# Nanobody mutations against a polyhydroxyalkanoic acid system protein

The target is a polyhydroxyalkanoic acid system protein from a Chloroflexota bacterium: MLPKGNMQITRQHNRNKQQAKVWVDEKLVEMLAQFGDSVSDASHRWQGDTLEFAFRAGGLVSFRGTLAVSDSELRLELPFPFLAKGFEPRAADEVNKWLDENL

The starting nanobody, numbered sequentially along its chain: QVQLVESGGGSVQAGGSLRLSCAASGVASRIIRTGWFRQAPGKQREFVAAINPEFETTYYADSVKGRFTITRDNAKNTMYLQMDSLKPEDTAVYYCNALVERKDDEEYYYWGQGTQVTVSS

Structure prediction before any mutation:
């Protein structure tokens, strides 16, 4: 059973695993410019081929998630806190749209 | 405790060069990545260049490729941005930013206070 409000997105990529990790790393830097004023306490850490990340949106709502990188797929998991559960479908749509345009 | 301070900004004519420095101070900590960003008045902050030693990669915004070079001096905990062939659209406040691994953590971003670069036509 998938938990309601736990955003899970899996997308295929056309790179090898190392190239995909570099691509993710580059996109994190680019997003820092775009969203750096809208989030706080941003952090990330690679644990092998999984990126663990965290941030606080609007100074209020904390998120903690993972992005696993394999030879063929990116798998994003982002649990939504109770206070933000209503926004999960919109966030999932925006993430998928962004991946359609950039991946 | 970790502080980033930019220097090297100033005014130059179009076609000129500047070299920005970003010095990090504080407890000896491992810098995971570092970069430069800029913001012109009334515009959104934009990425300029970054270096990630862990992946042995450098990244540049398309608008600066071939003109700007980011380098790092590990011994001095200092990052540099060499800016050549400057254009008036490069006019902005330039900020350095670093993701610094503290003793138990990998994950504090620090921003400098900015240095002004002005390019006259």
């Amino acid at each position: 059973m998938l938990p309601k409000g736990n955003m899970q997105i899996t997308r295929q990529h056309n790179r090898n695993k190392q190239q995909a990790k570099v691509w993710v790393d580059e996109k994190l830097v680019e997003m820092l410019a775009q969203f750096g004023d809208s989030v706080s306490d941003a952090s990330h850490r690679w644990q092998g081929d999984t990126l663990e990340f965290a941030f606080r949106a609007g100074g209020l709502v904390s998120f903690r998630g993972t992005l696993a990188v394999s030879d063929s797929e990116l798998r994003l998991e982002l649990p939504f806190p109770f206070l933000a559960k209503g926004f999960e479908p919109r966030a999932a749509d925006e993430v998928n749209k962004w991946l359609d345009e950039n991946l | 405790q970790v502080q980033l301070v930019e220097s090297g900004g100033g005014s130059v004519q179009a076609g000129g060069s500047l070299r920005l420095s970003c010095a990090a101070s504080g407890v000896a900590s491992r810098i995971i990545r570092t970069g430069w960003f800029r913001q012109a008045p009334g515009k959104q902050r934009e990425f300029v260049a970054a270096i990630n030693p862990e992946f042995e990669t450098t990244y540049y915004a398309d608008s600066v490729k071939g003109r700007f070079t980011i380098t790092r001096d590990n011994a001095k905990n200092t990052m540099y941005l060499q800016m050549d062939s400057l254009k008036p659209e490069d006019t902005a406040v330039y900020y350095c930013n670093a993701l610094v691994e503290r003793k138990d953590d990998e994950e504090y971003y620090y921003w400098g206070q900015g240095t002004q670069v002005t390019v006259s036509s």

All structures and mutation effects here are inferred from computer predictions, not measured.

1. Should F55D, T57S and E107Y together be a priority? No, predicted binding falls sharply. In the starting binder's CDR2, Phe55 rests against target Lys21, Val22, Asp25 and Trp46, and Thr57 against Val22, while Glu107 in CDR3 only grazes the target. The variant has no reliable placement. An aspartate near target Asp25 may be repelled, but no mutation is isolated.

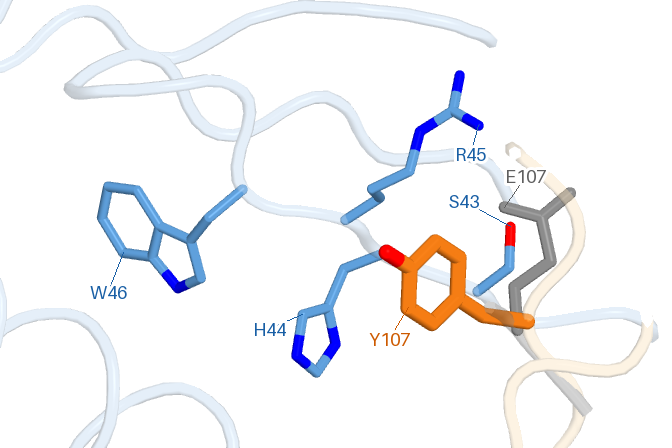
E107Y, overlaid on the earlier pose, with the old side chain gray, the new one orange and target Ser43, His44, Arg45 and Trp46 blue. Each close-up shows one of several predicted models, with close polar atoms joined by dashes; only those that persist from model to model count as bonds in the text.

2. How does Y109D alter the interaction? Its predicted strength is about the same. Tyr109 in CDR3 touches target Leu32, Ala42 and His44, hydrogen-bonding to the last. Aspartate keeps only Leu32, and binder Arg33 loses its salt bridge to target Asp25. The contacts do not explain why these losses cost so little. The start remains the running best.

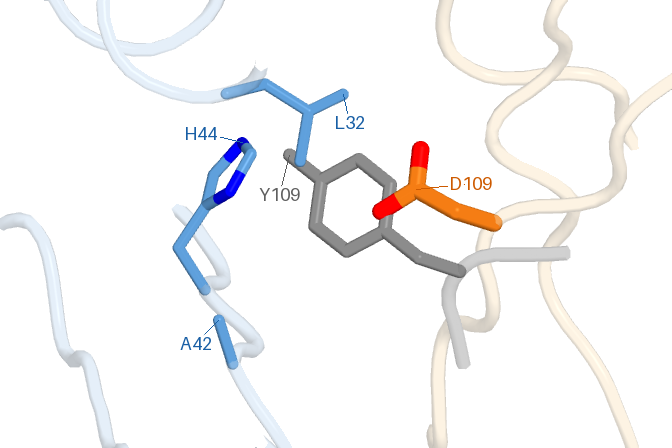
Y109D with target Leu32, Ala42 and His44.

3. Is the variant with R33K, F55Y and Y109W worth pursuing? No, it is predicted to bind far worse. Arg33 in CDR1 pairs with target Asp25 and lies against Val29 and His44. Lysine keeps the charge with less reach, and the other two mutations enlarge rings already touching the target. With no dependable pose, the cause stays open.

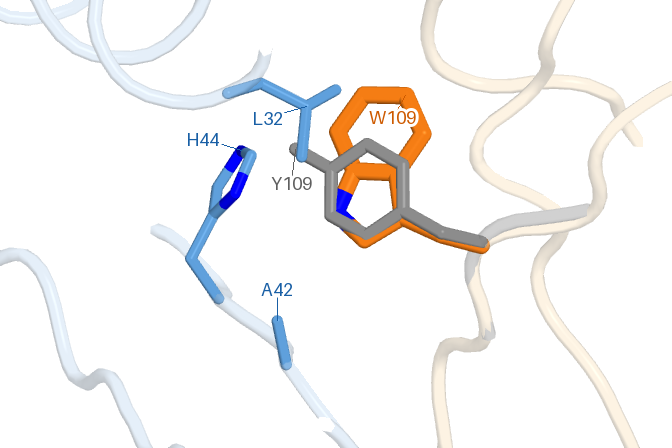
Y109W, overlaid on the earlier pose, with target Leu32, Ala42 and His44.

4. Do T57S, E106R and E107H weaken binding? No, they are predicted to strengthen it. Glu106 has no steady partner, whereas Arg106 forms a salt bridge with target Glu52 and a hydrogen bond with Ser43, despite nearby target Arg45 and Arg64. His107 bonds backbone to backbone with target His44. Ser57 lets go of Val22, and the pose shifts, breaking binder Arg33's bridge to Asp25. CDR3's new hold on the target strand plausibly explains the gain, though the credit cannot be divided. All three enter the running best.

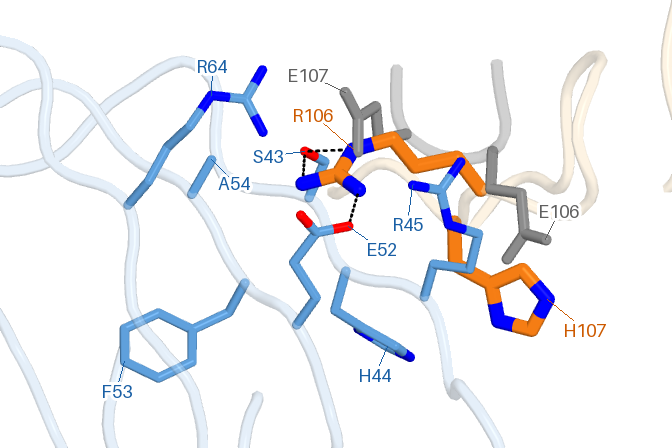
E106R and E107H with target Ser43, His44, Arg45, Glu52 and Arg64.

5. Would I32T make the binder better? Probably, since predicted binding improves. Neither isoleucine nor threonine at this CDR1 position steadily touches the target, and binder Leu99 loses its contact with target His44. The contacts offer no explanation, though a smaller, more polar residue might suit the loop itself. Thr32 is kept.

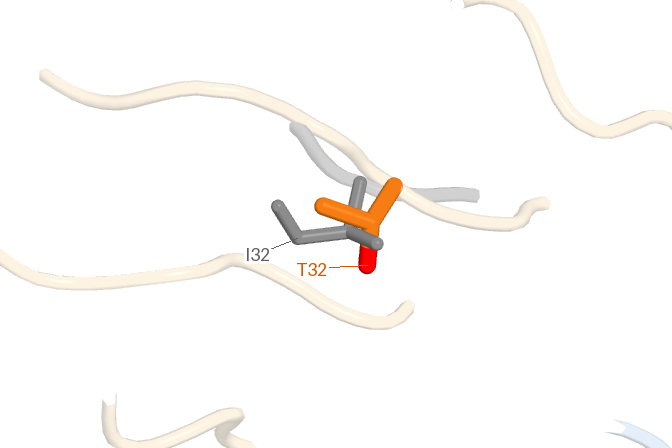
I32T, with no target residue close enough to draw.

6. Do L99W, R106W and Y109F deserve priority as a set? No, predicted binding falls. In CDR3, Trp99 extends leucine's contact with target Val29 to Leu28, Leu32 and His44. Trp106 lies across the target strands but gives up the Glu52 salt bridge and Ser43 hydrogen bond. Phe109, lacking a hydroxyl, loses the hydrogen bond to His44. The added packing apparently cannot replace these polar links.

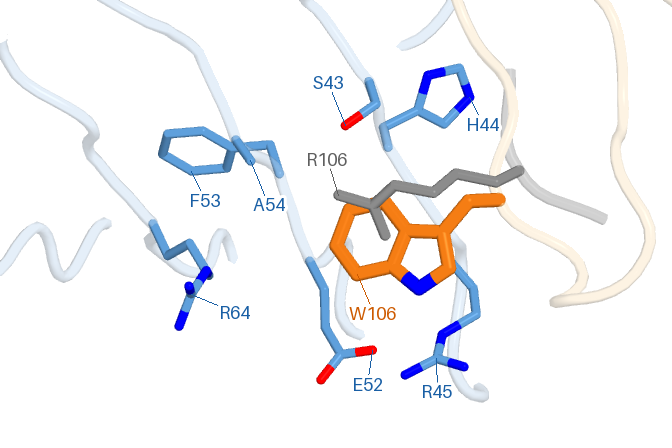
R106W with target Ser43, His44, Arg45, Glu52 and Phe53.

7. What does D105G do to the interaction? The prediction is essentially unchanged. Asp105 in CDR3 only brushes target His44 and Arg45, as does glycine, so the acidic side chain seems to add little. The running best keeps Asp105.

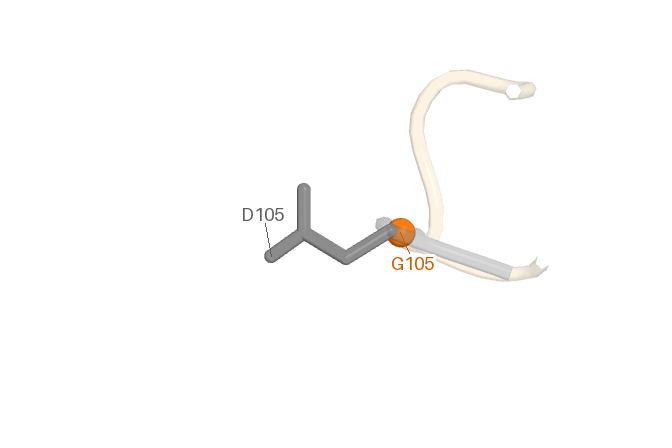
D105G, with no target residue close enough to draw.

8. Is N97R worth pursuing? No, it is expected to bind far worse. Asn97, at the base of CDR3, sits just within reach of target Val29, and with arginine the model finds no convincing pose. A long, charged side chain probably fits poorly against this nonpolar part of the helix.

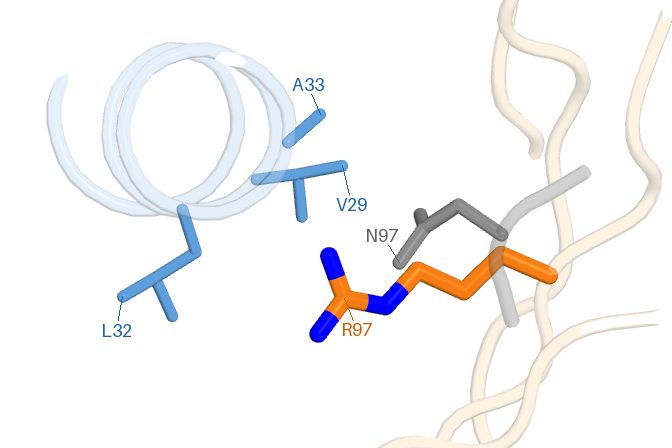
N97R with target Val29, Leu32 and Ala33.

9. Does D104S weaken binding? No, predicted binding looks unaffected. Aspartate and serine at this CDR3 position both merely skim target Arg45, so there is no steady salt bridge to lose. The running best is unchanged.

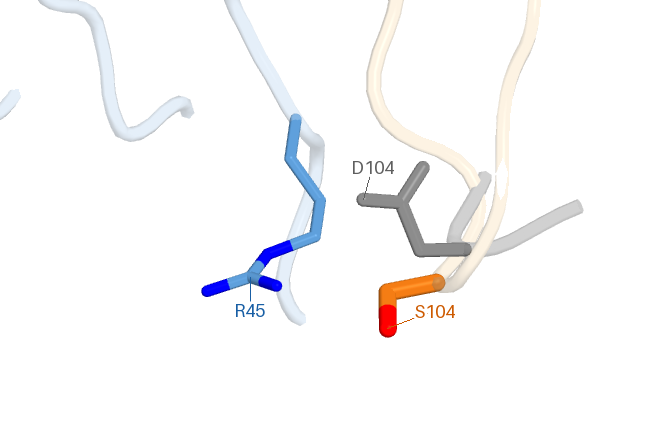
D104S with target Arg45.

10. Would N97H, R106Q and Y109W improve the binder? Probably not, as the prediction is far worse. His97 presses on target Val29, and Trp109 retains most of tyrosine's contacts, including its hydrogen bonds. Gln106 still bonds to target Ser43 but loses the Glu52 salt bridge and the packing on His44 and Arg45. That echoes step 6, although crowding from either larger side chain could also contribute.

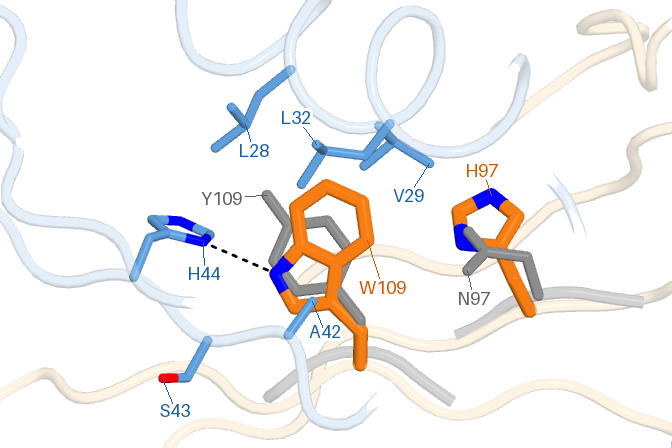
Y109W and N97H with target Leu28, Val29, Leu32, Ala42 and His44.

11. Should the combination of L99I, D104A and Y109P be prioritized? No, predicted binding drops steeply. Ile99 touches target Val29 as leucine does, and Ala104 stays peripheral. Pro109 keeps Leu32 and Ala42 but, with neither a backbone NH nor a hydroxyl, loses tyrosine's hydrogen bonds to target Ala42 and His44. Aspartate was tolerated here in the earlier pose, so the trouble may lie in proline's backbone or in the shifted pose relying more on tyrosine.

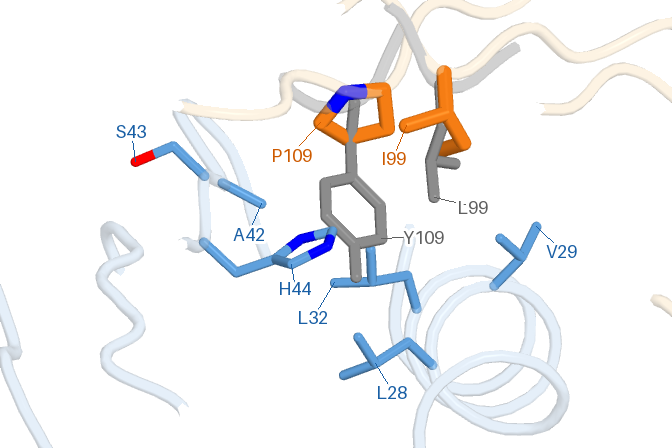
Y109P and L99I with target Val29, Leu32, Ala42 and His44.

12. How does Y108K affect the interaction? It is predicted to diminish greatly. Tyr108 lies against target Ser43, between the two CDR3 residues that bond to the strand's backbone. The lysine variant cannot be placed with confidence. The ring may steady this stretch in a way that a flexible, charged chain cannot.

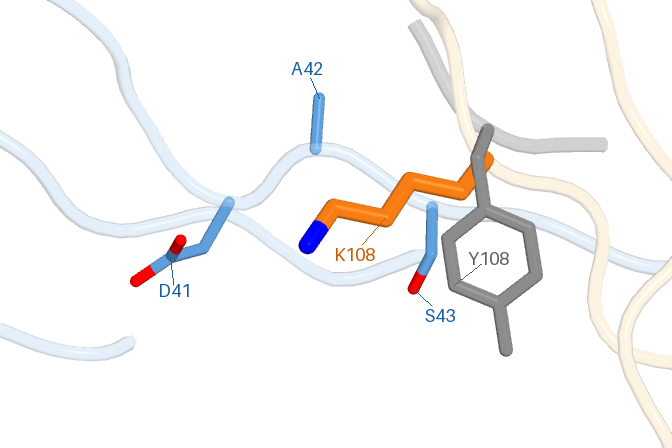
Y108K with target Asp41, Ala42 and Ser43.

13. Is L99I alone worth pursuing? Yes, it is predicted to bind better. Both residues touch target Val29, and binder Tyr109 loses its contact with target Leu32, so the contacts do not account for the gain. Isoleucine's branching near the backbone may favor an extended CDR3 base. The result also points to the other mutations as the problem in step 11. Ile99 joins the running best.

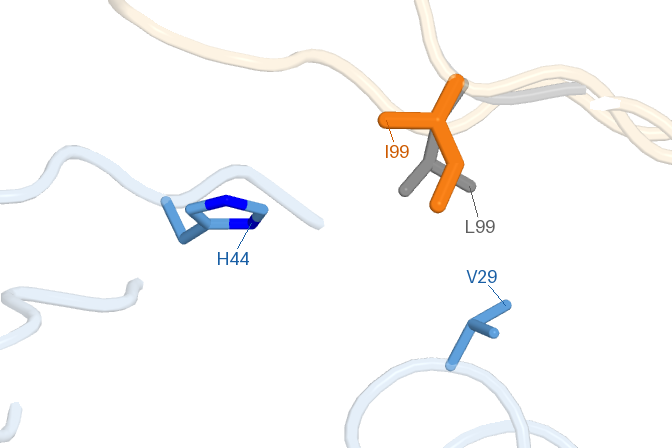
L99I with target Val29 and His44.

14. Does R33S weaken binding? Yes, severely in the prediction. In the current pose, binder Arg33 forms a salt bridge with target Glu30, hydrogen-bonds to the Glu26 backbone and leans on Val29. Serine holds none of these, presumably because it is short and uncharged. The links from binder Ile99 to Val29 and from Arg106 to Glu52 also disappear.

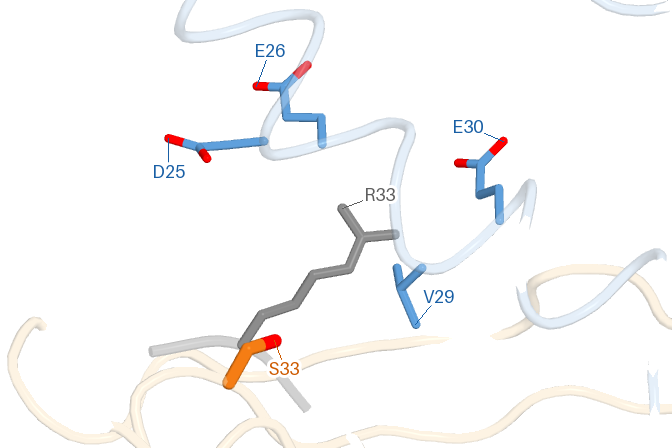
R33S with target Asp25, Glu26, Val29 and Glu30.

15. Would Y59R, D104V and D105I make a better binder? Probably not, since predicted binding is about level. Tyr59 in CDR2 hardly reaches target Glu26. Arg59 gains a salt bridge with Glu30 but comes close to the positive Lys27, and the effects may cancel. Val104 and Ile105 make no firm target contact. None is carried forward.

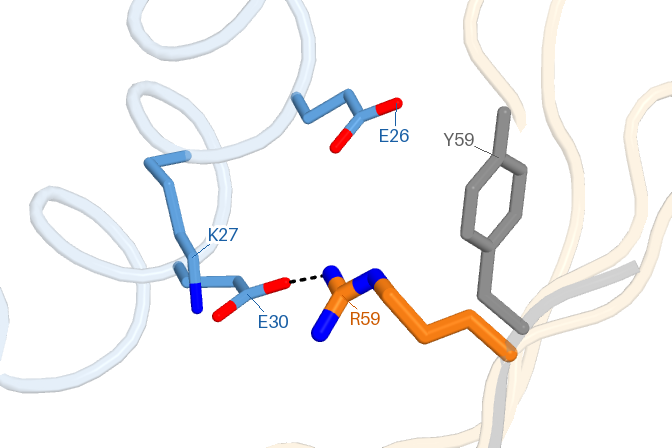
Y59R with target Glu26, Lys27 and Glu30.

16. Should R33Y be a priority? No, predicted binding falls. Tyrosine preserves the contact with target Val29 but loses the Glu30 salt bridge and the bond to the Glu26 backbone. The drop is smaller than with serine, which suggests that bulk does part of arginine's job and its charged tip does the rest.

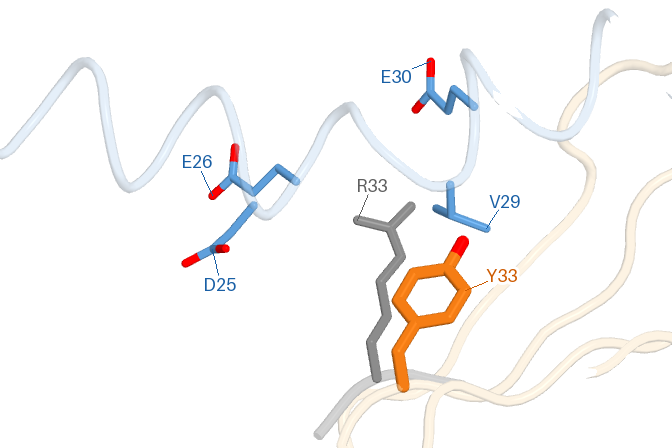
R33Y with target Asp25, Glu26, Val29 and Glu30.

The best design overall comes from step 13 and carries I32T, T57S, L99I, E106R and E107H. It is predicted to bind far better than the start, with a confidently modelled interface.

Its sequence is: QVQLVESGGGSVQAGGSLRLSCAASGVASRITRTGWFRQAPGKQREFVAAINPEFESTYYADSVKGRFTITRDNAKNTMYLQMDSLKPEDTAVYYCNAIVERKDDRHYYYWGQGTQVTVSS

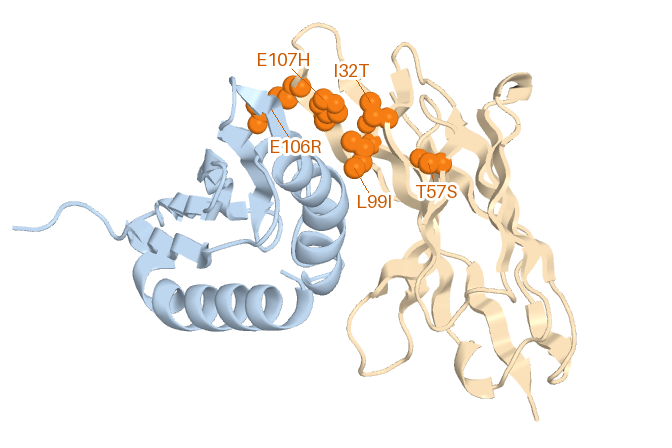
The final complex, with the target pale blue, the binder pale orange and the side chains that differ from the start as orange spheres.

The predictions favor a binder that holds both a helix and a neighboring strand of this target. On the helix, binder Arg33 supplies a long, positive side chain for target Glu30, and Ile99 a branched, nonpolar one for Val29. The framework's Phe37, Phe47 and Trp111 together cover target Val29, Glu30 and Ala33, while binder Arg45 pairs with target Asp37 in the following loop. These framework contacts are not tested by mutation.

Along the strand, the favored CDR3 has Arg106 reaching target Glu52, the backbones of His107 and Tyr109 bonding to target His44 and Ala42, and aromatic rings at 108 and 109. Only Tyr108 among these is tested alone in the final pose. Away from the interface, threonine is preferred to isoleucine at binder position 32, and positions 104 and 105 appear tolerant.

The predictions argue against serine or tyrosine at 33, arginine at 97 and lysine at 108. Less certainly, because the evidence comes from combined mutations, they also disfavor removing the charge at 106 or placing proline at 109.